# A nanobody against a bacterial WbqC family protein

The surface this nanobody covered on its target, a bacterial WbqC family protein, consisted mainly of loops rich in aromatic residues and neighbouring strands bearing basic side chains.

Target sequence: MKKIAISQSNYIPWKGYFDLINSVDVFVLYDSAQYTKNDWRNRNLLMSKRGKQWLSIPVHHSTSLQIKQIQTADNIWWKKHWKTIEQLYCKAKFFELYRQPLCDLYHSLETEMSLSKINYKFILFVNKVLGIETEICFDDTFEHGSGQSEKLLAICQQLQATTYVSAPAAKSYLNESIFEEKNIHVSWFEYMSYPEYDQLGYQFEHTVSILDLLFNEGPRAKYYMMTFK

Starting nanobody: QVQLQESGGGLVQPGGSLRLSCAASGSDFIIISMGWYRQAPGKQREQVATINPFGAISYADSVKGRFTISRDNAKNTVYLQMNSLKPEDTAVYYCNAEHSEDDDDIENSWGQGTQVTVSS

A model of the two together, with the target as the first chain:
């Protein structure tokens, strides 16, 4: 039995992204997909006293490129992002637990120009903090099929998957029948109502970076997620 | 700019069903959240159901088990299937979209509202 999921990388994604990662044996970063501006690839939401706030990595404007080809527009963004995170979360109950290792990670990215690799490094960091053992790999190490669903099927076959776990957003376009014809079960990931936690005393928001949950709940973060015991 | 087109309201008997739909249109925006709010005469507007772009759903306690929200991302459309309707569900139902465009500003757009009336 081997479960896989395939999804584009996101910058410091929300908790549901990591629940999807934790539900499978291999999670494939599909960064050969075309880059979409105004999307989750280079930015995500944090909480402030004024509500949700974007934290955005500056990238060269190139909507004709694949995600793996997108480069940052400057090498100082990591300092600005870290300063913003400190300002927003310095009073969170568990911020001090993550302050130094996360600061070190941001600093290490000064010379990294690849958006895709930046996202990968943050995903690995969060996986380690949450105890997620899922293998993370990039789609460009596999041959792709022709067509939207066929590309995903080809990756699944090369990984010898028995189950493809898909997020519900794909219901509008995924052709399940070609997977079933190859004895690969399509399992639809379901997001249940997530419990709320004390989010710095603010009106609660679910659609924010995983960092919000980590800083507010620390080692207890997994109890606010769906795929942990 | 984002514009919301609502449809599906009307008059039904207690125990009946209605389906609301709301389509978001515009250029160069992403949706952070879509959902339904309602306002009965003399009361404050209250959340009914919301869905984020990844498929995570939140319901008001008063509608759990009776209402189902769903989304067609290709059409930027949300649906509210309302079953087992009660007179207490009588209200104007408003579609809401929380969204962003090229900049990092977060905006809310509201539909004009659709009347749902549940009476015997």
């Amino acid at each position: 039995m081997k479960k896989i999921a395939i999804s584009q990388s996101n910058y410091i994604p929300w908790k549901g992204y990591f629940d999807l990662i934790n539900s499978v044996d291999v999670f494939v970063l599909y960064d050969s997909a075309q880059y979409t501006k105004n999307d989750w690839r280079n930015r995500n939401l944090l909480m402030s006293k004024r509500g949700k706030q974007w934290l955005s990595i500056p990238v060269h404007h190139s909507t004709s490129l694949q995600i793996k080809q997108i480069q940052t527009a400057d090498n100082i963004w990591w300092k600005k992002h870290w300063k913003t995170i400190e300002q927003l979360y310095c009073k969170a109950k568990f911020f001090e637990l993550y302050r130094q290792p996360l600061c070190d990670l941001y600093h290490s990215l000064e010379t990294e120009m690849s958006l895709s690799k930046i996202n990968y490094k943050f995903i690995l960091f969060v996986n380690k903090v949450l105890g997620i053992e899922t293998e993370i790999c990039f789609d460009d190490t596999f041959e792709h099929g022709s067509g939207q669903s066929e590309k995903l099927l080809a990756i699944c076959q090369q990984l010898q998957a028995t189950t493809y776990v898909s997020a519900p957003a794909a219901k509008s376009y995924l052709n399940e029948s070609i997977f079933e014809e190859k004895n690969i079960h399509v399992s639809w990931f379901e997001y249940m109502s997530y419990p709320e936690y004390d989010q710095l005393g603010y009106q609660f928001e679910h659609t924010v970076s995983i960092l919000d949950l980590l800083f507010n709940e620390g080692p207890r973060a997994k109890y606010y997620m769906m795929t942990f015991k | 700019q984002v514009q919301l087109q609502e449809s599906g309201g009307g008059l039904v008997q207690p125990g009946g069903s209605l389906r609301l739909s709301c389509a978001a249109s515009g250029s160069d925006f992403i949706i952070i959240s879509m959902g339904w709010y309602r306002q009965a005469p003399g009361k404050q507007r209250e959340q009914v159901a919301t869905i984020n772009p990844f498929g995570a759903i939140s319901y008001a306690d008063s509608v759990k088990g009776r209402f189902t929200i769903s989304r067609d991302n290709a059409k930027n459309t949300v649906y509210l299937q309302m079953n087992s309707l009660k007179p207490e569900d009588t209200a104007v139902y408003y579609c809401n979209a929380e969204h962003s465009e090229d900049d990092d500003d977060i905006e809310n757009s509201w539909g004009q509202g659709t009347q749902v009336t549940v009476s015997s």

All structures and binding effects here were computed, not measured. Numbering runs sequentially along each chain, without an antibody scheme. Each design was compared with the template, the best sequence up to that point, and mutations always refer to the nanobody.

## The aromatic loops and the strand face

The first design combined F54Y and S100Y, and predicted affinity decreased sharply. In the template, CDR2 Phe54 lay against target Trp14 and Trp40, while CDR3 Ser100 hydrogen-bonded to target Trp54. The added hydroxyl or the new ring may have been hard to accommodate, but no reliable binding pose emerged to show which.

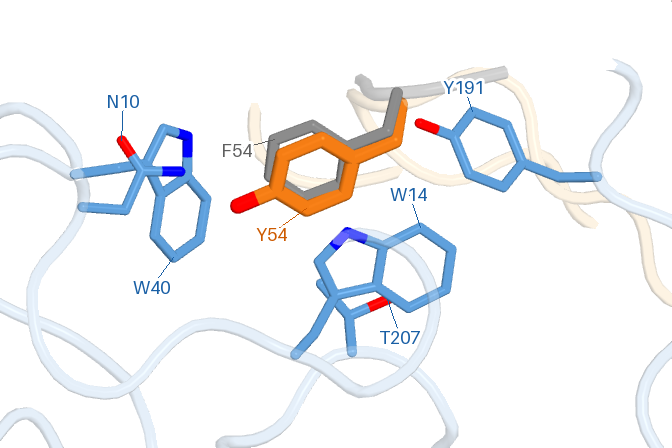
F54Y beside target Trp14 and Trp40, with the old side chain in gray, the new in orange and target residues in blue. The close-ups each come from a single predicted structure, whose polar contacts are dashed; a bond that most other predictions lack is treated as absent in the text.

A56L with D105E improved predicted binding and became the template. Leu56 kept alanine's contacts with target Trp14 and Tyr191 and also reached Tyr194 and His206, while the backbone of binder Glu101 gained a hydrogen bond to target Arg43. Neither residue at position 105 made lasting contact, so better filling of the aromatic patch was the likelier explanation.

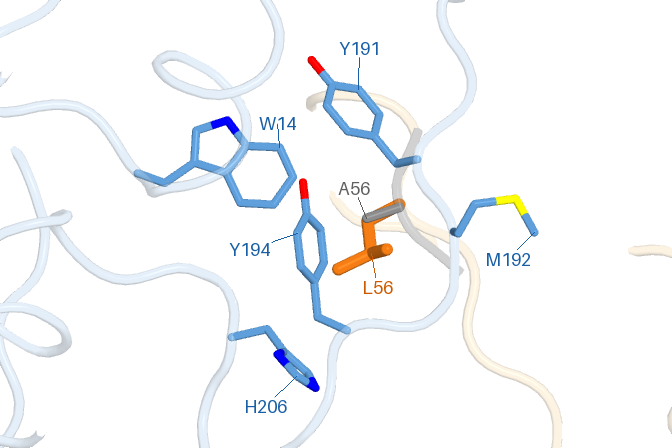
A56L among target Trp14, Tyr191, Tyr194 and His206.

With S100M and D104I, predicted affinity decreased. Met100 still touched target Trp54 but lost serine's hydrogen bond. Asp104 had formed a salt bridge with target Arg43, hydrogen-bonded to Ser56 and rested on Trp54; isoleucine did none of this. Greasy side chains seemed poor substitutes for these polar ones.

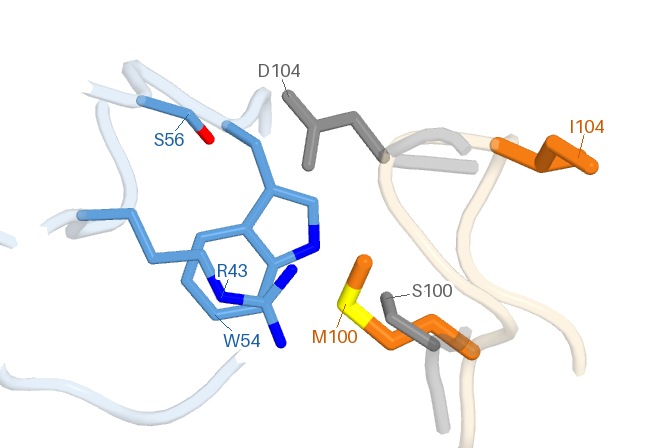
S100M and D104I near target Arg43, Trp54 and Ser56.

The combination of I30L, L56Y, E101D and D103T left predicted binding about unchanged, and the template stayed. Leu30 added contacts with target Asn38 and Trp54, and Tyr56 reached target Ser193 and hydrogen-bonded to the Tyr194 backbone. Asp101 kept its backbone bond, and position 103 remained unengaged. The contacts did not explain the lack of a net gain.

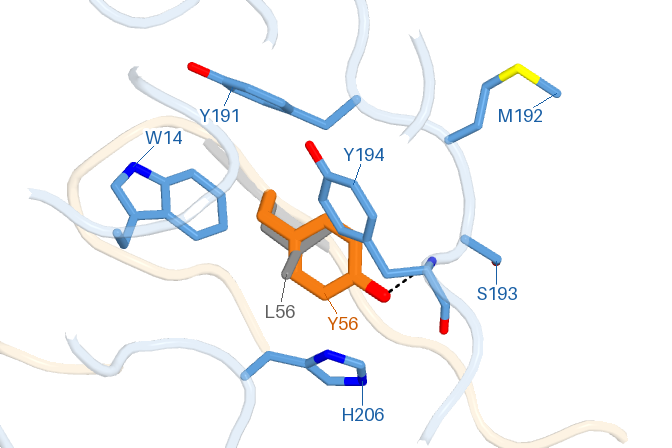
L56Y beside target Trp14, Tyr191, Ser193, Tyr194 and His206.

N52E and L56W brought a predicted loss. Glu52 preserved asparagine's hydrogen bond to target Thr207 but placed a negative charge near target Glu205. Trp56 picked up target Met192 and Ser193 while losing Trp14. Charge repulsion, an oversized ring or both could have been responsible.

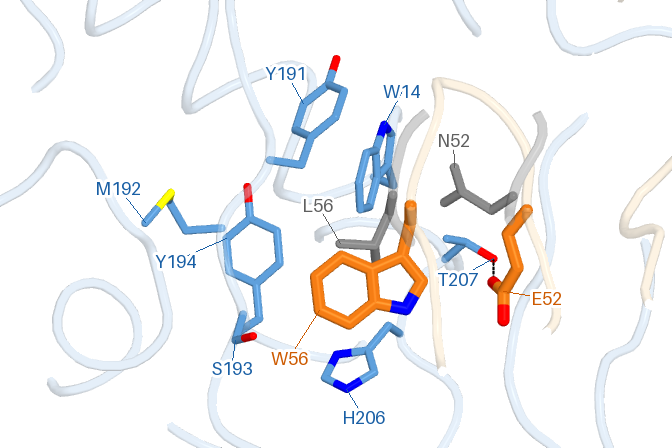
L56W and N52E near target Trp14, Tyr191, Met192, Tyr194 and Thr207.

## Around target Trp40 and Trp14

Predicted affinity increased with I30L, P53S, I57P and E101D, and all four were carried into the new template. Leu30 extended the packing on target Asp39 and Trp40 to Trp54. Ser53 lay against Trp40 as proline had, but added a hydrogen bond. Pro57 only grazed target Tyr191, and Asp101 retained the backbone bond to Arg43. Elsewhere, the backbones of binder Asp28 and Asp102 bonded to target Asn38, and framework Asn73 met target Ala169. The loops may have settled better overall, though no single mutation could be credited.

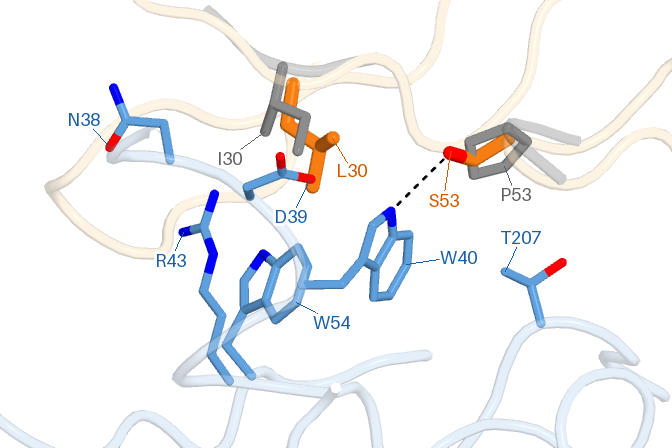
I30L and P53S near target Asp39, Trp40 and Trp54.

F54L, G55K, S100R and D104W caused a large predicted loss, and the complex could not be modelled with confidence. They removed the ring lying on target Trp14 and Trp40, enlarged a glycine beside target Tyr191, and replaced polar partners of the strand face. Swapping an acid for bulk and adding positive charge near target Arg43 were plausible liabilities.

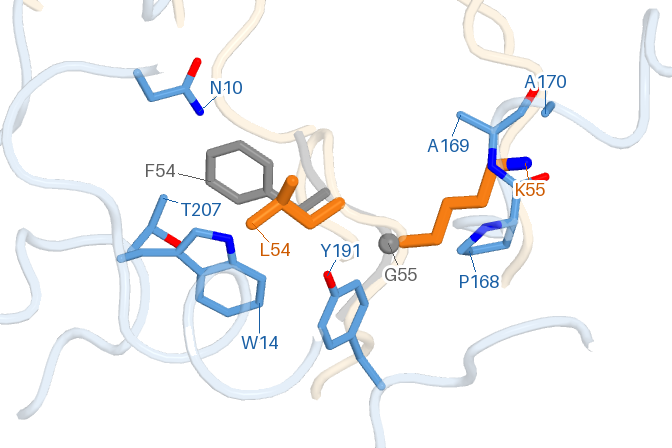
F54L and G55K overlaid on the template's pose, near target Trp14, Ala169 and Tyr191.

Predicted binding was also greatly reduced by F29M, S53F, F54I and E98D. Ile54 touched target Trp14 and Tyr191 but no longer Trp40. Phe53 lay against Trp40 and Thr207 without serine's hydrogen bond. Met29 lost a marginal contact with target Asn38, whereas Asp98 maintained the salt bridge to target Lys52. Disturbed packing around Trp40 was one possible cause.

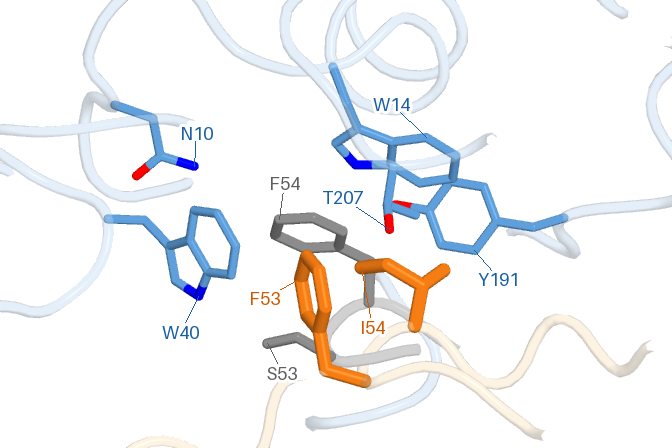
F54I and S53F near target Trp14, Trp40, Tyr191 and Thr207.

For D28S, L30I, F54W and L56T, predicted affinity decreased. Ser28 lost aspartate's contacts with target Lys37 and Asn38, and the smaller Thr56 lost Tyr191 and His206. Ile30 kept leucine's partners. Trp54 of the binder extended to target Tyr191 and Thr207, but this broader contact apparently did not compensate.

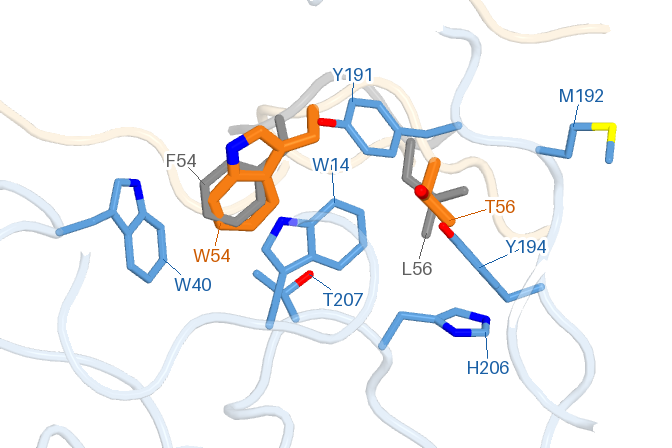
F54W and L56T among target Trp14, Trp40, Tyr191, Tyr194 and His206.

## The charged rim and target Thr207

A predicted loss followed D28T, L30F, E98S and D101E. Phe30 touched the same residues as leucine, but Thr28 disengaged from target Lys37 and Asn38, Ser98 gave up the salt bridge to target Lys52, and Glu101 lost the backbone bond to target Arg43. Removing acids beside target lysines probably contributed.

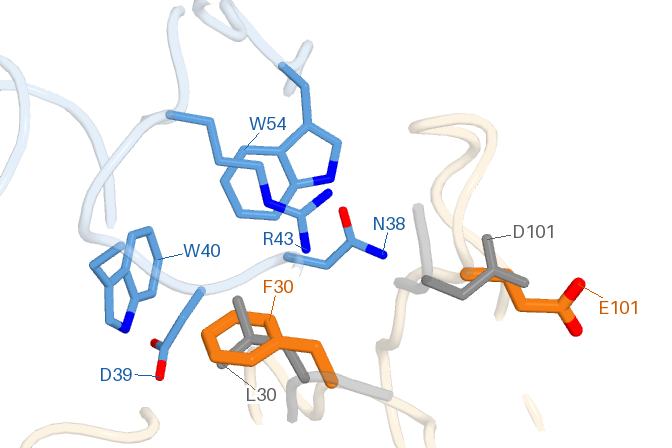
L30F and D101E near target Asn38, Asp39, Trp40, Arg43 and Trp54.

D28S, I32L, D104Y and I106D reduced predicted binding severely, leaving no dependable pose. In the template, Ile32 had packed against target Leu45 and Trp54, and Ile106 against Lys52 and Trp54. Putting a charge into that nonpolar cluster may have been costly, as may removing Asp28 and Asp104.

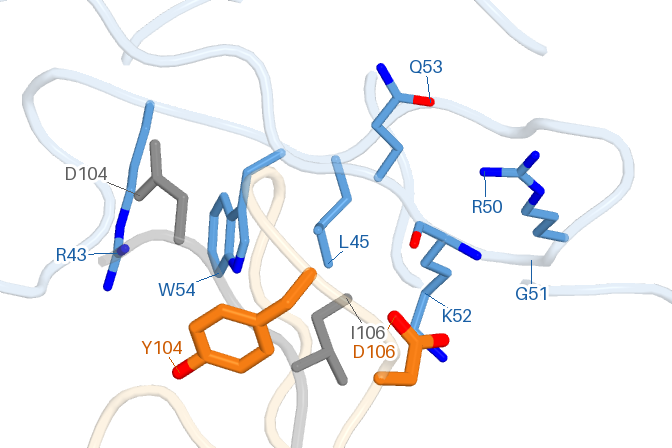
D104Y and I106D overlaid on the template's pose, near target Arg43, Leu45, Lys52 and Trp54.

With S33E, S53A, S58T and D103S, predicted affinity held roughly steady, and the template was kept. Ala53 still rested on target Trp40 without the hydrogen bond, suggesting that small size mattered more than the hydroxyl. Glu33, previously an unengaged serine, approached the like charge of target Glu205. Thr58 just brushed target His206, and position 103 again made no lasting contact.

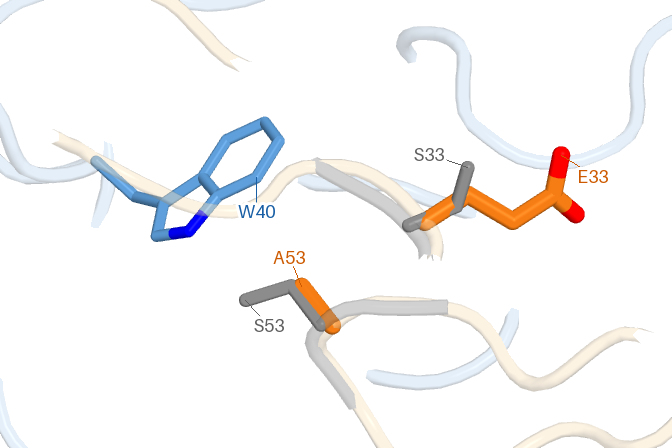
S53A and S33E, shown with target Trp40.

N52L together with D104G lowered predicted affinity. Leu52 touched target Thr207 but could not hydrogen-bond to it, and binder Ser53 lost contact with target Trp40. Gly104 gave up the interactions with target Arg43 and Ser56 and scarcely reached Trp54. Lost polar pairing at either position could account for the result.

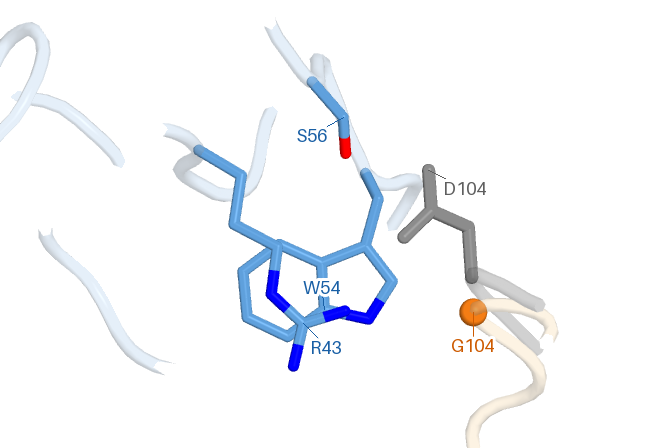
D104G beside target Arg43, Trp54 and Ser56.

N52W and I106L produced a large predicted loss. Binder Trp52 still hydrogen-bonded to target Thr207, and Leu106 retained target Lys52 and Trp54. However, binder Ser53 came away from target Trp40, and Ile32 shifted from target Leu45 to Trp40. The bulky indole may have displaced its neighbours, although I106L was not tested separately.

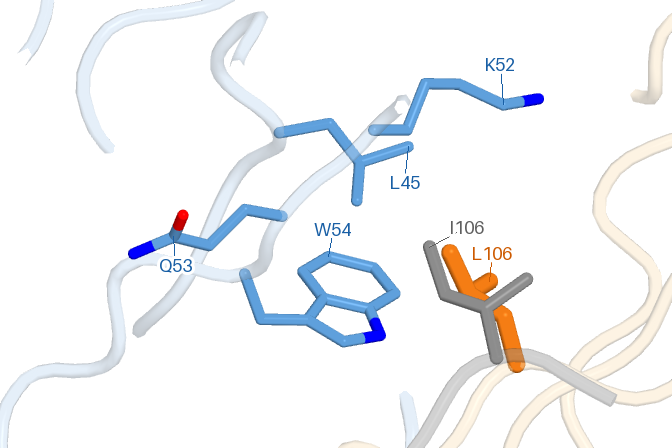
I106L beside target Leu45, Lys52 and Trp54.

## The whole interface

The best design carried I30L, P53S, A56L, I57P, E101D and D105E. Its predicted binding was far better than that of the starting nanobody, and its interface was modelled with confidence.

Final nanobody: QVQLQESGGGLVQPGGSLRLSCAASGSDFLIISMGWYRQAPGKQREQVATINSFGLPSYADSVKGRFTISRDNAKNTVYLQMNSLKPEDTAVYYCNAEHSDDDDEIENSWGQGTQVTVSS

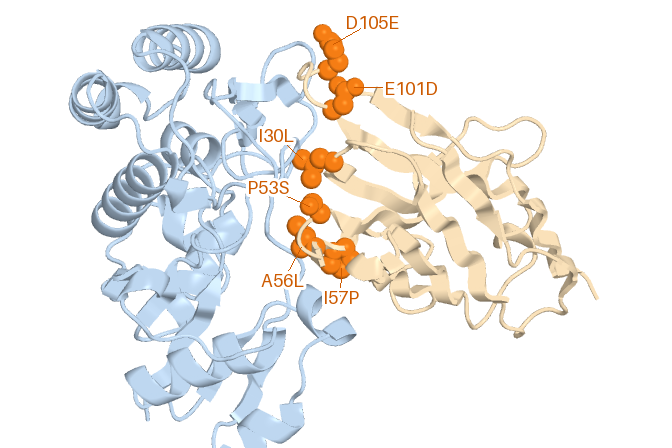
The final complex, with the target in pale blue, the nanobody in pale orange and side chains differing from the start as orange spheres.

Because mutations came in groups, each positional preference remained an inference. Against the target's aromatic loops, the predictions favored Phe54 on Trp14 and Trp40, a leucine at 56 reaching Tyr191, Tyr194 and His206, and a small residue at 53. They also favored aliphatic side chains at binder positions 30, 32 and 106 around target Trp54.

For polar pairing, they favored acids at binder positions 28, 98 and 104, facing target Lys37, Lys52 and Arg43 respectively, with compact hydrogen-bonding residues at 52 and 100. Positions 103 and 105 appeared permissive. The changes to avoid were replacing Phe54 or Asp104, adding bulk at 52, 53 or 100, and giving up the acids that faced the target's basic rim.